A glutamate on one helix of the target, a DUF5615 domain-containing protein from the Patescibacteria group, stood out in a site rich in lysine and arginine. Leucines and a methionine added a hydrophobic patch among the charges. The binder was a nanobody, numbered here sequentially along its chain. All structures and changes in binding below were computed, and none was measured.

Target sequence: MIKFLADENIAFRVIETLREEKFNVLSIYEEKLSGLSDEKILRMAQRQKRIILTHDKDFGNLIHQPHQLHSGIILLRLKNQSPQNVINHLIPFLKKIKLDKIKNRLVVFQEGRIRII

Starting nanobody: QVQLVESGGALVQPGGSLRLSCAASGRIFSIATMRWYRQAPGKEREWVAYIDPEGDLILYEDSVKGRFTISRDDARNTVYLQMNSLKPEDTAVYYCAAAVARGSLGKFYWGQGTQVTVSS

Folding the sequences together gives this model.
């Protein structure tokens, strides 16, 4: 089962839908850890083997640093950032993909394509 | 239901030390992440320190890093916060908190708080 760490900017409706689809999601906002730096979020996600779910492109910069480990990042770069649009792109992808294809990878969602790096 | 009881808050002079304790009742301690928060007068409650159930991941807010140490004693169901080199800006009510994994139905539990005052 895929486990996620959602940063504080991920809408609750997205988190709720993921949980309805039986994904394990830890939310920074619900954990009352708003204010945790991106570096600390990355460390937490790596240690807990969670894929980070975020709108924040700065996580891409952090994974390029030497010796930086991570368990995977899904970066939501959709022009329409509404919770329903995020759900419409994210859920079908997660239902088709196997964990080993996205584990330890950067997945970038943009309109019309999903890139796995 | 889980109850968390903090103790150890006191009035101390700048540069002093205190150790706070938080005793947890119930069976969730071994699987809970344990945290310390603090709330200064007129400010929002802020996270201070975090320790995972295994004691392997430990995180500190930047202003306390190097001065505060969080630890857990699983035999006593107790989490500690050792506070060294205390400063007036550390004055706050300190809260212990516990969170169990938040998959379908996570729970977040608060203690009642213990007052720490750092002043001459």
């Amino acid at each position: 089962m895929i486990k996620f760490l959602a940063d504080e900017n991920i809408a609750f409706r997205v988190i709720e839908t993921l949980r309805e689809e039986k994904f394990n999601v830890l939310s920074i906002y619900e954990e009352k850890l708003s204010g945790l730096s991106d570096e600390k979020i990355l460390r937490m996600a790596q240690r807990q083997k969670r894929i980070i779910l975020t709108h924040d492109k700065d996580f891409g910069n952090l994974i390029h640093q030497p010796h930086q480990l991570h368990s995977g990042i899904i970066l939501l770069r959709l022009k329409n950032q509404s919770p329903q649009n995020v759900i419409n792109h994210l859920i079908p992808f997660l239902k088709k993909i196997k964990l080993d294809k996205i584990k330890n990878r950067l997945v970038v969602f943009q309109e019309g394509r999903i890139r796995i790096i | 239901q889980v109850q968390l009881v903090e103790s150890g808050g006191a009035l101390v002079q700048p540069g002093g030390s205190l150790r706070l304790s938080c005793a947890a009742s119930g069976r969730i301690f071994s699987i809970a992440t344990m945290r310390w928060y603090r709330q200064a007068p007129g400010k929002e409650r802020e996270w201070v320190a975090y320790i995972d159930p295994e004691g392997d991941l430990i995180l500190y807010e930047d202003s306390v890093k190097g001065r505060f140490t969080i630890s857990r004693d699983d035999a006593r169901n107790t989490v500690y916060l050792q506070m060294n080199s205390l400063k007036p800006e550390d004055t706050a009510v300190y809260y212990c908190a516990a969170a169990v994994a938040r998959g379908s139905l996570g729970k977040f539990y608060w203690g009642q708080g213990t007052q720490v005052t750092v002043s001459s």

## Design 1: Arg35His and Tyr50Lys

In the starting binder, Arg35 of CDR1 formed a salt bridge with that glutamate, Glu31, and hydrogen-bonded to its backbone. Tyr50 of CDR2 lay against target Leu33 and Met44. Once Arg35His and Tyr50Lys were made, the binder was predicted to grip more loosely than the start.

No reliable pose emerged. Histidine is shorter than arginine and mostly neutral, and lysine would bring charge to a hydrophobic patch, so either swap could have been responsible.

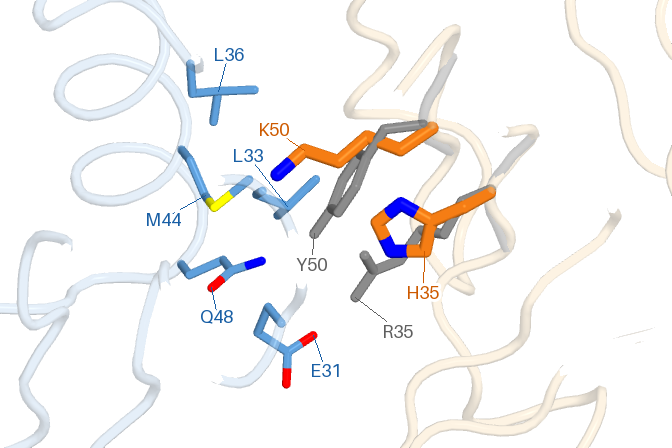
Arg35His and Tyr50Lys overlaid on the earlier pose near target Glu31, Leu33 and Met44, with old side chains gray, new ones orange and target residues blue. In every panel, a dashed line is a polar contact in that particular model; the description keeps to bonds found in a majority of the models.

## Design 2: Ala99Gly

Ala99 in the binder's CDR3 only grazed target Glu31. The Ala99Gly form was predicted to perform worse than the start.

Its placement was uncertain, and so faint a contact hardly explained the loss. Glycine may have made the base of the loop too flexible.

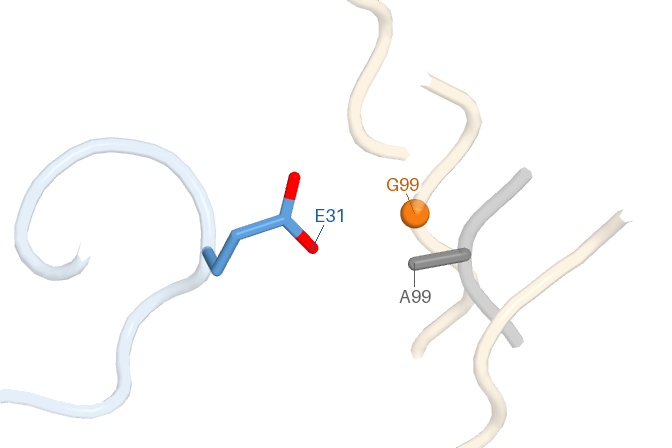
Ala99Gly beside target Glu31.

## Design 3: Leu57Gln and Ala99Asn

Leu57 in CDR2 rested on target Met44, while Ala99 sat at the fringe of target Glu31. Leu57Gln with Ala99Asn gave a worse predicted binder than the start.

The complex could not be modelled with confidence. Glutamine may have weakened a hydrophobic contact, or asparagine may have crowded the space around the alanine.

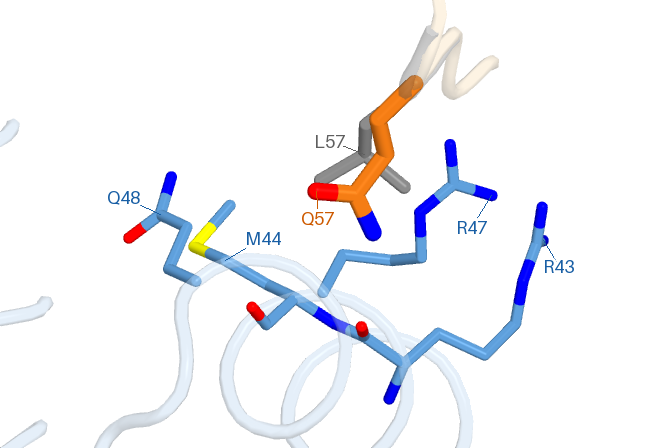
Leu57Gln overlaid on the earlier pose, near target Arg43, Met44 and Arg47.

## Design 4: Leu57Thr and Arg102Thr

Threonine replaced both Leu57, the partner of target Met44, and CDR3's Arg102, which lay on target Leu26 and paired with Glu31. According to the structural model, these swaps decreased binding, leaving the start as the best design so far.

There was no dependable pose to inspect. Threonine was probably too short to stand in for one or both residues, and it could not supply the arginine's charge.

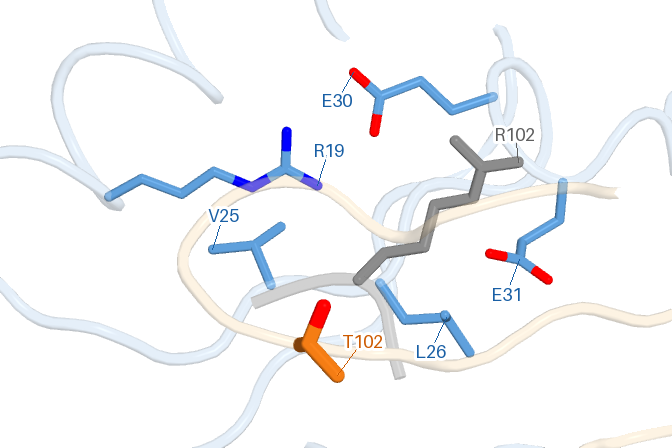
Arg102Thr overlaid on the earlier pose, near target Leu26 and Glu31.

## Design 5: Asp56Leu

Asp56 in CDR2 made only marginal contact with target Arg47. With Asp56Leu in place, the binder was expected to hold the target more tightly than the start did.

Leu56 now packed against Arg47. An arginine offers a hydrocarbon stem as well as a charged tip, and leucine plausibly covered it better than the small, polar aspartate. The swap was carried forward.

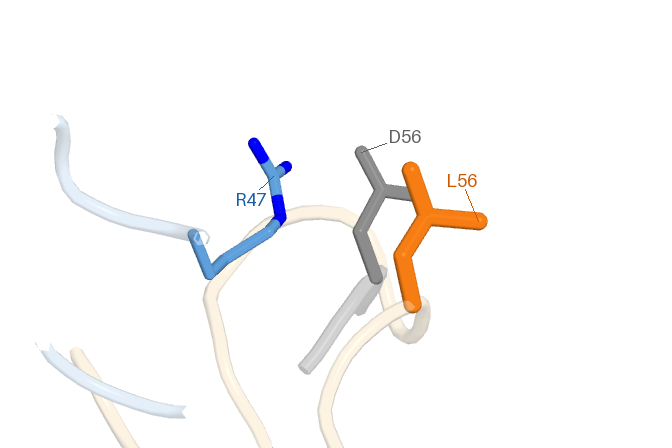
Asp56Leu beside target Arg47.

## Design 6: Leu59Glu and Ala101Asp

Binder Leu59 leaned on target Lys40, and binder Ala101 brushed target Leu26. The form carrying Leu59Glu and Ala101Asp performed far worse in the prediction than the best design so far.

No convincing pose was found. Although glutamate might seem a natural partner for Lys40, that lysine had paired with binder Asp62 in the starting complex. Trading away its hydrophobic neighbour may have been costly, as may putting an acid beside Leu26.

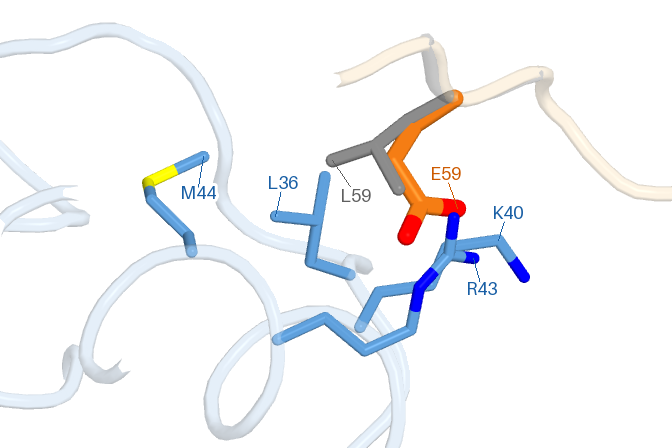
Leu59Glu overlaid on the earlier pose, near target Leu36, Lys40 and Arg43.

## Design 7: Leu56Glu and Ser104Gly

Binder Leu56 lay along target Arg47, and Ser104 in CDR3 lay against target Arg19. Leu56Glu with Ser104Gly made a better predicted binder than the best design so far.

Glu56 kept the packing on Arg47 and added a salt bridge, while Gly104 only skimmed target Arg19, Val25 and Glu30. Glutamate probably combined a complementary charge with the reach that aspartate lacked, though its share of the gain could not be separated from glycine's. Both swaps were kept.

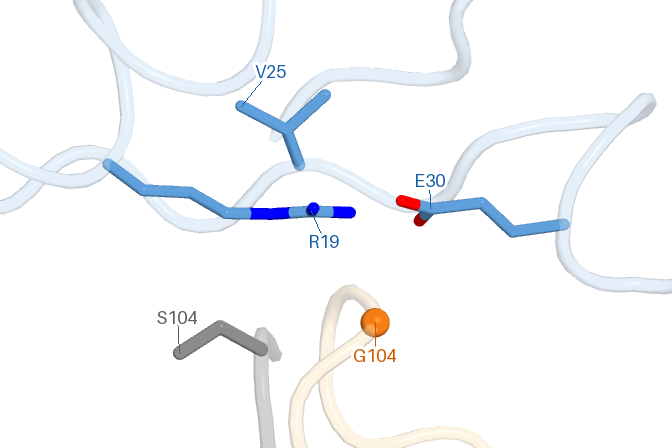
Ser104Gly near target Arg19, Val25 and Glu30, with the old binder overlaid on the new pose.

## Design 8: Leu57Gln

In the best design so far, binder Leu57 nestled among Arg43, Met44 and Arg47 on a target helix. According to the model, Leu57Gln alone decreased binding sharply.

The binder no longer had a well-defined pose. The methionine and the two arginine stems seemed to form a nonpolar seat, poorly suited to an amide that needs hydrogen-bond partners.

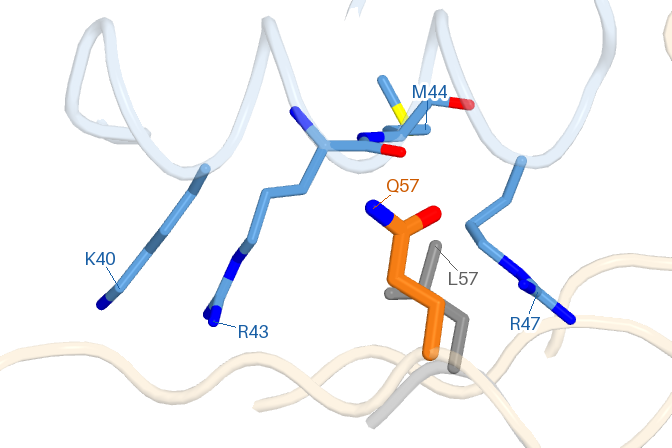
Leu57Gln among target Lys40, Arg43, Met44 and Arg47.

## Design 9: Glu56Asp and Leu57Thr

Binder Glu56 held its salt bridge to target Arg47, and Leu57 occupied the adjacent seat on the helix. Once Glu56Asp and Leu57Thr were made, the predicted grip was far looser than that of the best design so far.

The new contacts could not be established. Both swaps shortened a side chain, so the acid may have fallen short of Arg47 while threonine left the seat partly empty.

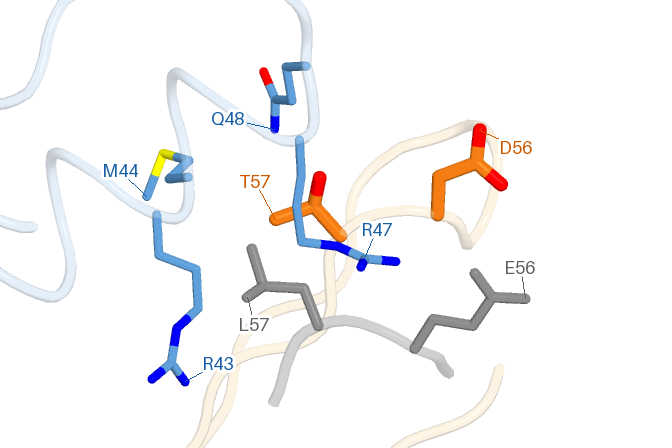
Glu56Asp and Leu57Thr facing target Arg43, Met44 and Arg47.

## Design 10: Arg35Lys and Asp52Asn

Binder Arg35 engaged both the side chain and backbone of target Glu31 and touched Leu33. Asp52 in CDR2 formed a salt bridge with target Arg47. The Arg35Lys and Asp52Asn form was computed to perform far worse than the best design so far.

Its pose was unreliable. Lysine keeps the charge but lacks arginine's broad array of hydrogen-bond donors, and asparagine keeps the shape but loses the charge. Either loss might have mattered.

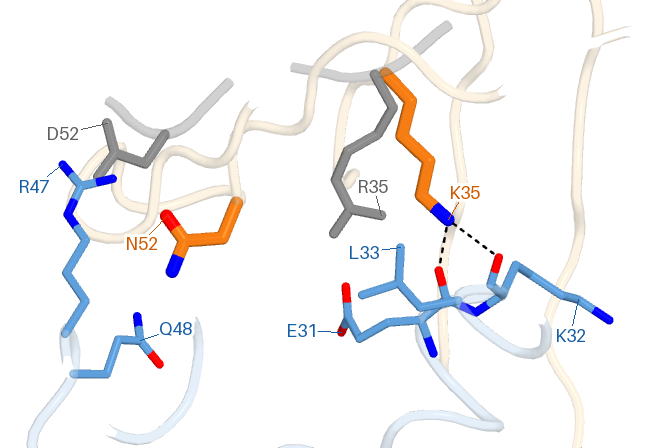
Arg35Lys and Asp52Asn with target Glu31, Leu33 and Arg47.

## Design 11: Tyr50Leu and Ala99Asn

Binder Tyr50 covered target Leu33 and Met44 and here also hydrogen-bonded to Gln48, while binder Ala99 just reached target Glu31. Tyr50Leu with Ala99Asn yielded a much worse predicted binder than the best design so far.

No trustworthy complex resulted. Leucine offers neither a flat ring nor a hydroxyl, which could explain the drop, but Ala99Asn had also been part of an earlier loss.

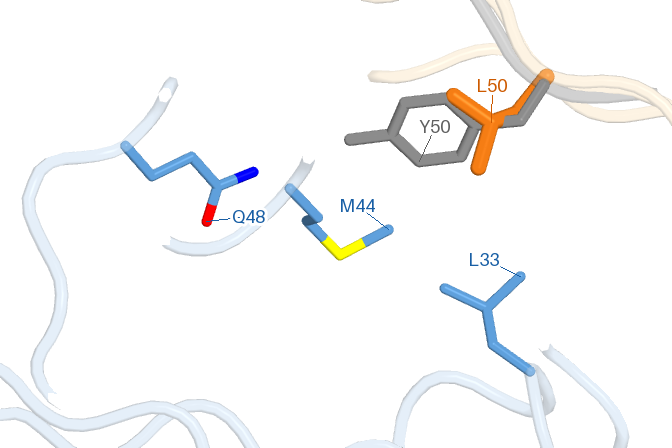
Tyr50Leu overlaid on the earlier pose, near target Leu33, Met44 and Gln48.

## Design 12: Leu57Val and Ala101Lys

Binder Leu57 sat against target Arg43, Met44 and Arg47, and Ala101 lightly touched target Leu26. In the structural model, Leu57Val with Ala101Lys greatly decreased binding relative to the best design so far.

The binder's position was left in doubt. Valine is hydrophobic but perhaps too short for the seat, and a long, charged lysine may have fitted badly beside Leu26.

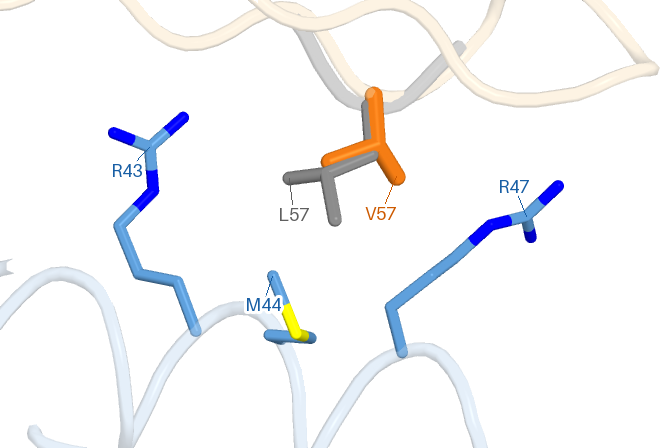
Leu57Val overlaid on the earlier pose, near target Arg43, Met44 and Arg47.

## Design 13: Leu57Arg

This swap again replaced the binder leucine lying on Met44 between two target arginines. With Leu57Arg made, the binder was expected to grip far more loosely than the best design so far.

No credible pose was obtained. A bulky positive side chain would probably be repelled by Arg43 and Arg47, besides giving up leucine's compact hydrophobic fit.

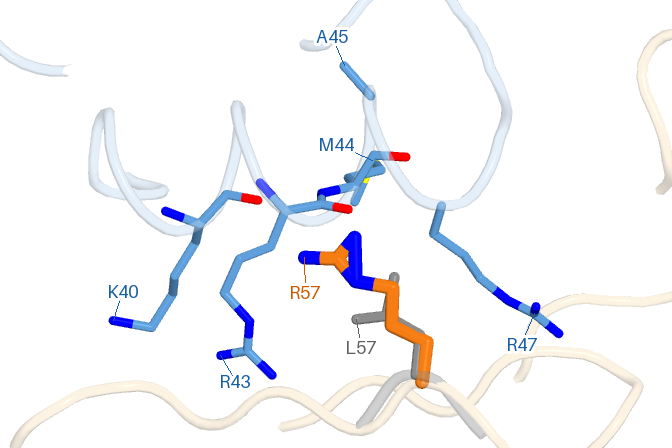
Leu57Arg overlaid on the earlier pose, near target Lys40, Arg43, Met44 and Arg47.

## Design 14: Leu59Ile and Phe108Ser

Each of these binder residues rested on a target lysine, Leu59 on Lys40 and Phe108 on Lys32. The Leu59Ile and Phe108Ser form was predicted to fare far worse than the best design so far.

Its contacts remained unresolved. Stripping an aromatic ring from the lysine was the more drastic change and a plausible cause, although isoleucine's different branching could also have contributed.

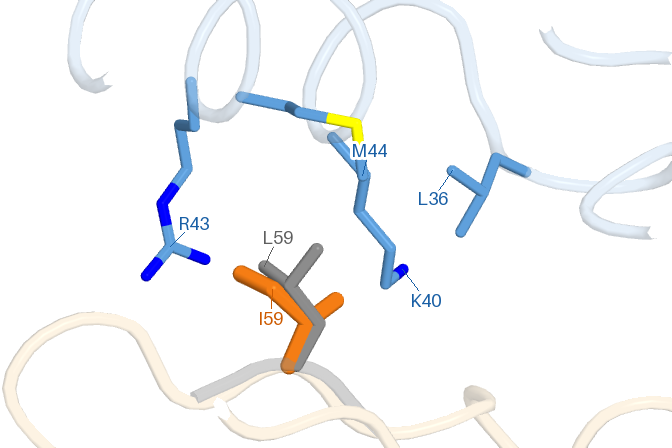
Leu59Ile overlaid on the earlier pose, near target Leu36, Lys40 and Arg43.

## Design 15: Leu57Tyr and Gly104Trp

Binder Leu57 filled the seat at target Met44, and Gly104 passed close to target Arg19, Val25 and Glu30. Leu57Tyr with Gly104Trp produced a far worse modelled binder than the best design so far.

It could not be placed with confidence. One or both of the large rings may have lacked room and held the surfaces apart.

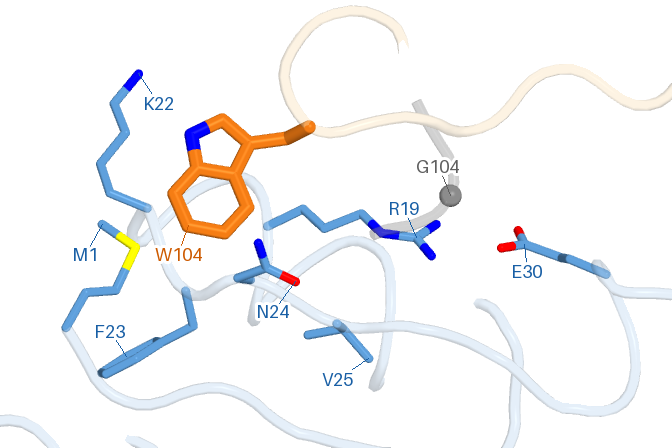
Gly104Trp overlaid on the earlier pose, near target Arg19, Val25 and Glu30.

## Design 16: Gly103Ser

Gly103 in CDR3 made glancing contacts with target Arg19, Asn24 and Val25. According to the model, Gly103Ser left binding about level with the best design so far.

Ser103 still grazed Asn24 and Val25, suggesting that a small side chain fitted but added little. The swap was not kept.

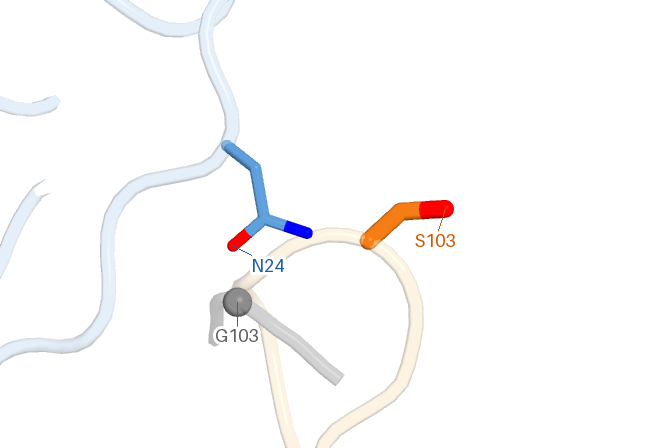
Gly103Ser beside target Asn24, with the old binder overlaid on the new pose.

## Design 17: Leu57Val and Gly104Pro

Binder Leu57 contacted target Arg43, Met44 and Arg47, while Gly104 skirted target Arg19, Val25 and Glu30. Once Leu57Val and Gly104Pro were introduced, the computed grip was much looser than that of the best design so far.

No clear pose emerged. Valine may again have underfilled the seat, and proline may have forbidden a backbone conformation that glycine allowed.

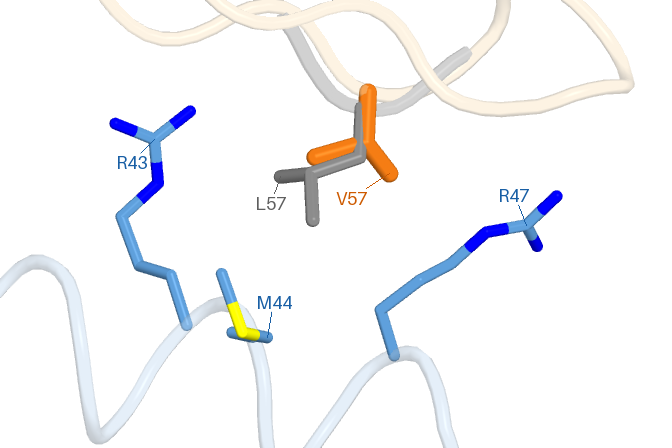
Leu57Val overlaid on the earlier pose, facing target Arg43, Met44 and Arg47.

## Design 18: Leu105Arg and Gly106Pro

Neither Leu105 nor Gly106 in CDR3 had any consistent contact with the target. The Leu105Arg and Gly106Pro form was predicted to perform far better than the best design so far.

Arg105 formed a salt bridge with target Glu16 and packed against Arg19 despite their like charges. Pro106 settled on target Glu30 and Glu31. Elsewhere, binder Gly103 gained a backbone-to-backbone hydrogen bond with Val25 on a target strand, and binder Arg35 lost its packing on Leu33. Arginine may have anchored the loop while proline stiffened it, but neither was tested alone. Both swaps were kept.

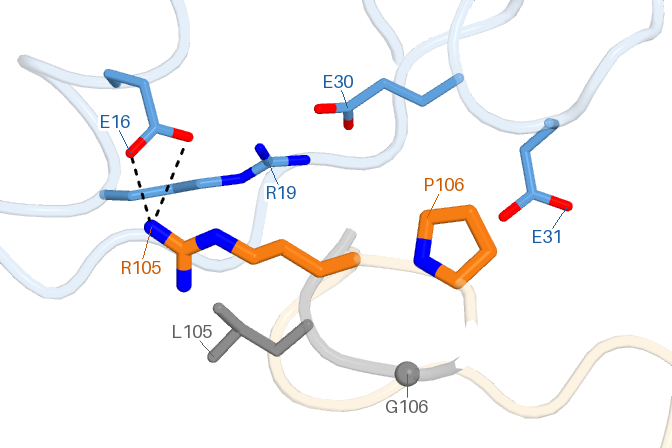
Leu105Arg and Gly106Pro with target Glu16, Arg19, Glu30 and Glu31.

## The resulting nanobody

Design 18 was the best overall, with far better predicted binding than the start. It differed from the start by Asp56Glu, Ser104Gly, Leu105Arg and Gly106Pro.

Final sequence: QVQLVESGGALVQPGGSLRLSCAASGRIFSIATMRWYRQAPGKEREWVAYIDPEGELILYEDSVKGRFTISRDDARNTVYLQMNSLKPEDTAVYYCAAAVARGGRPKFYWGQGTQVTVSS

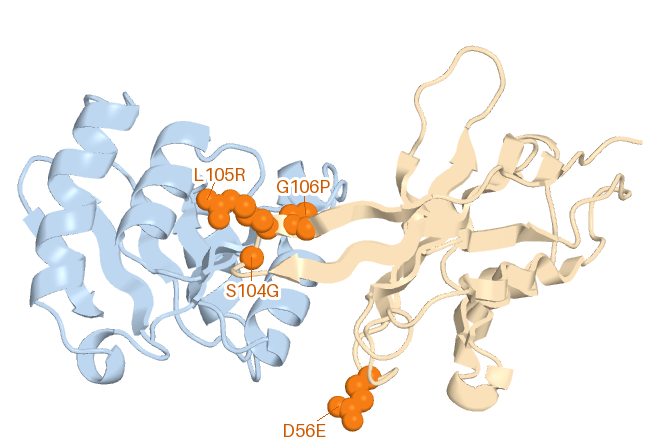
The whole final complex, with the target pale blue, the binder pale orange and side chains that differ from the start as orange spheres.

The predictions favored a binder that laid nonpolar side chains over the target's hydrophobic patch and its lysine and arginine stems. The clearest case was Leu57 against target Arg43, Met44 and Arg47. Binder Trp47 and Tyr50 covered target Leu33, Leu59 lay on target Lys40, and Tyr37, Phe108 and Trp110 surrounded target Lys32.

They also favored charges that reached a partner: binder Arg35 to target Glu31, Asp62 to Lys40, and Arg105 to Glu16. At position 56, a side chain larger than aspartate was preferred, although the Glu56 salt bridge was not among the final model's main contacts. CDR3 did best with glycines at 103 and 104 followed by arginine and proline.

The changes most clearly disfavored were glutamine or arginine at 57 and glycine at 99. With less certainty, because the swaps came in pairs, the predictions also argued against shorter or aromatic residues at 57, tryptophan or proline at 104, charges at 101, and replacing Arg35, Tyr50, Leu59 or Phe108.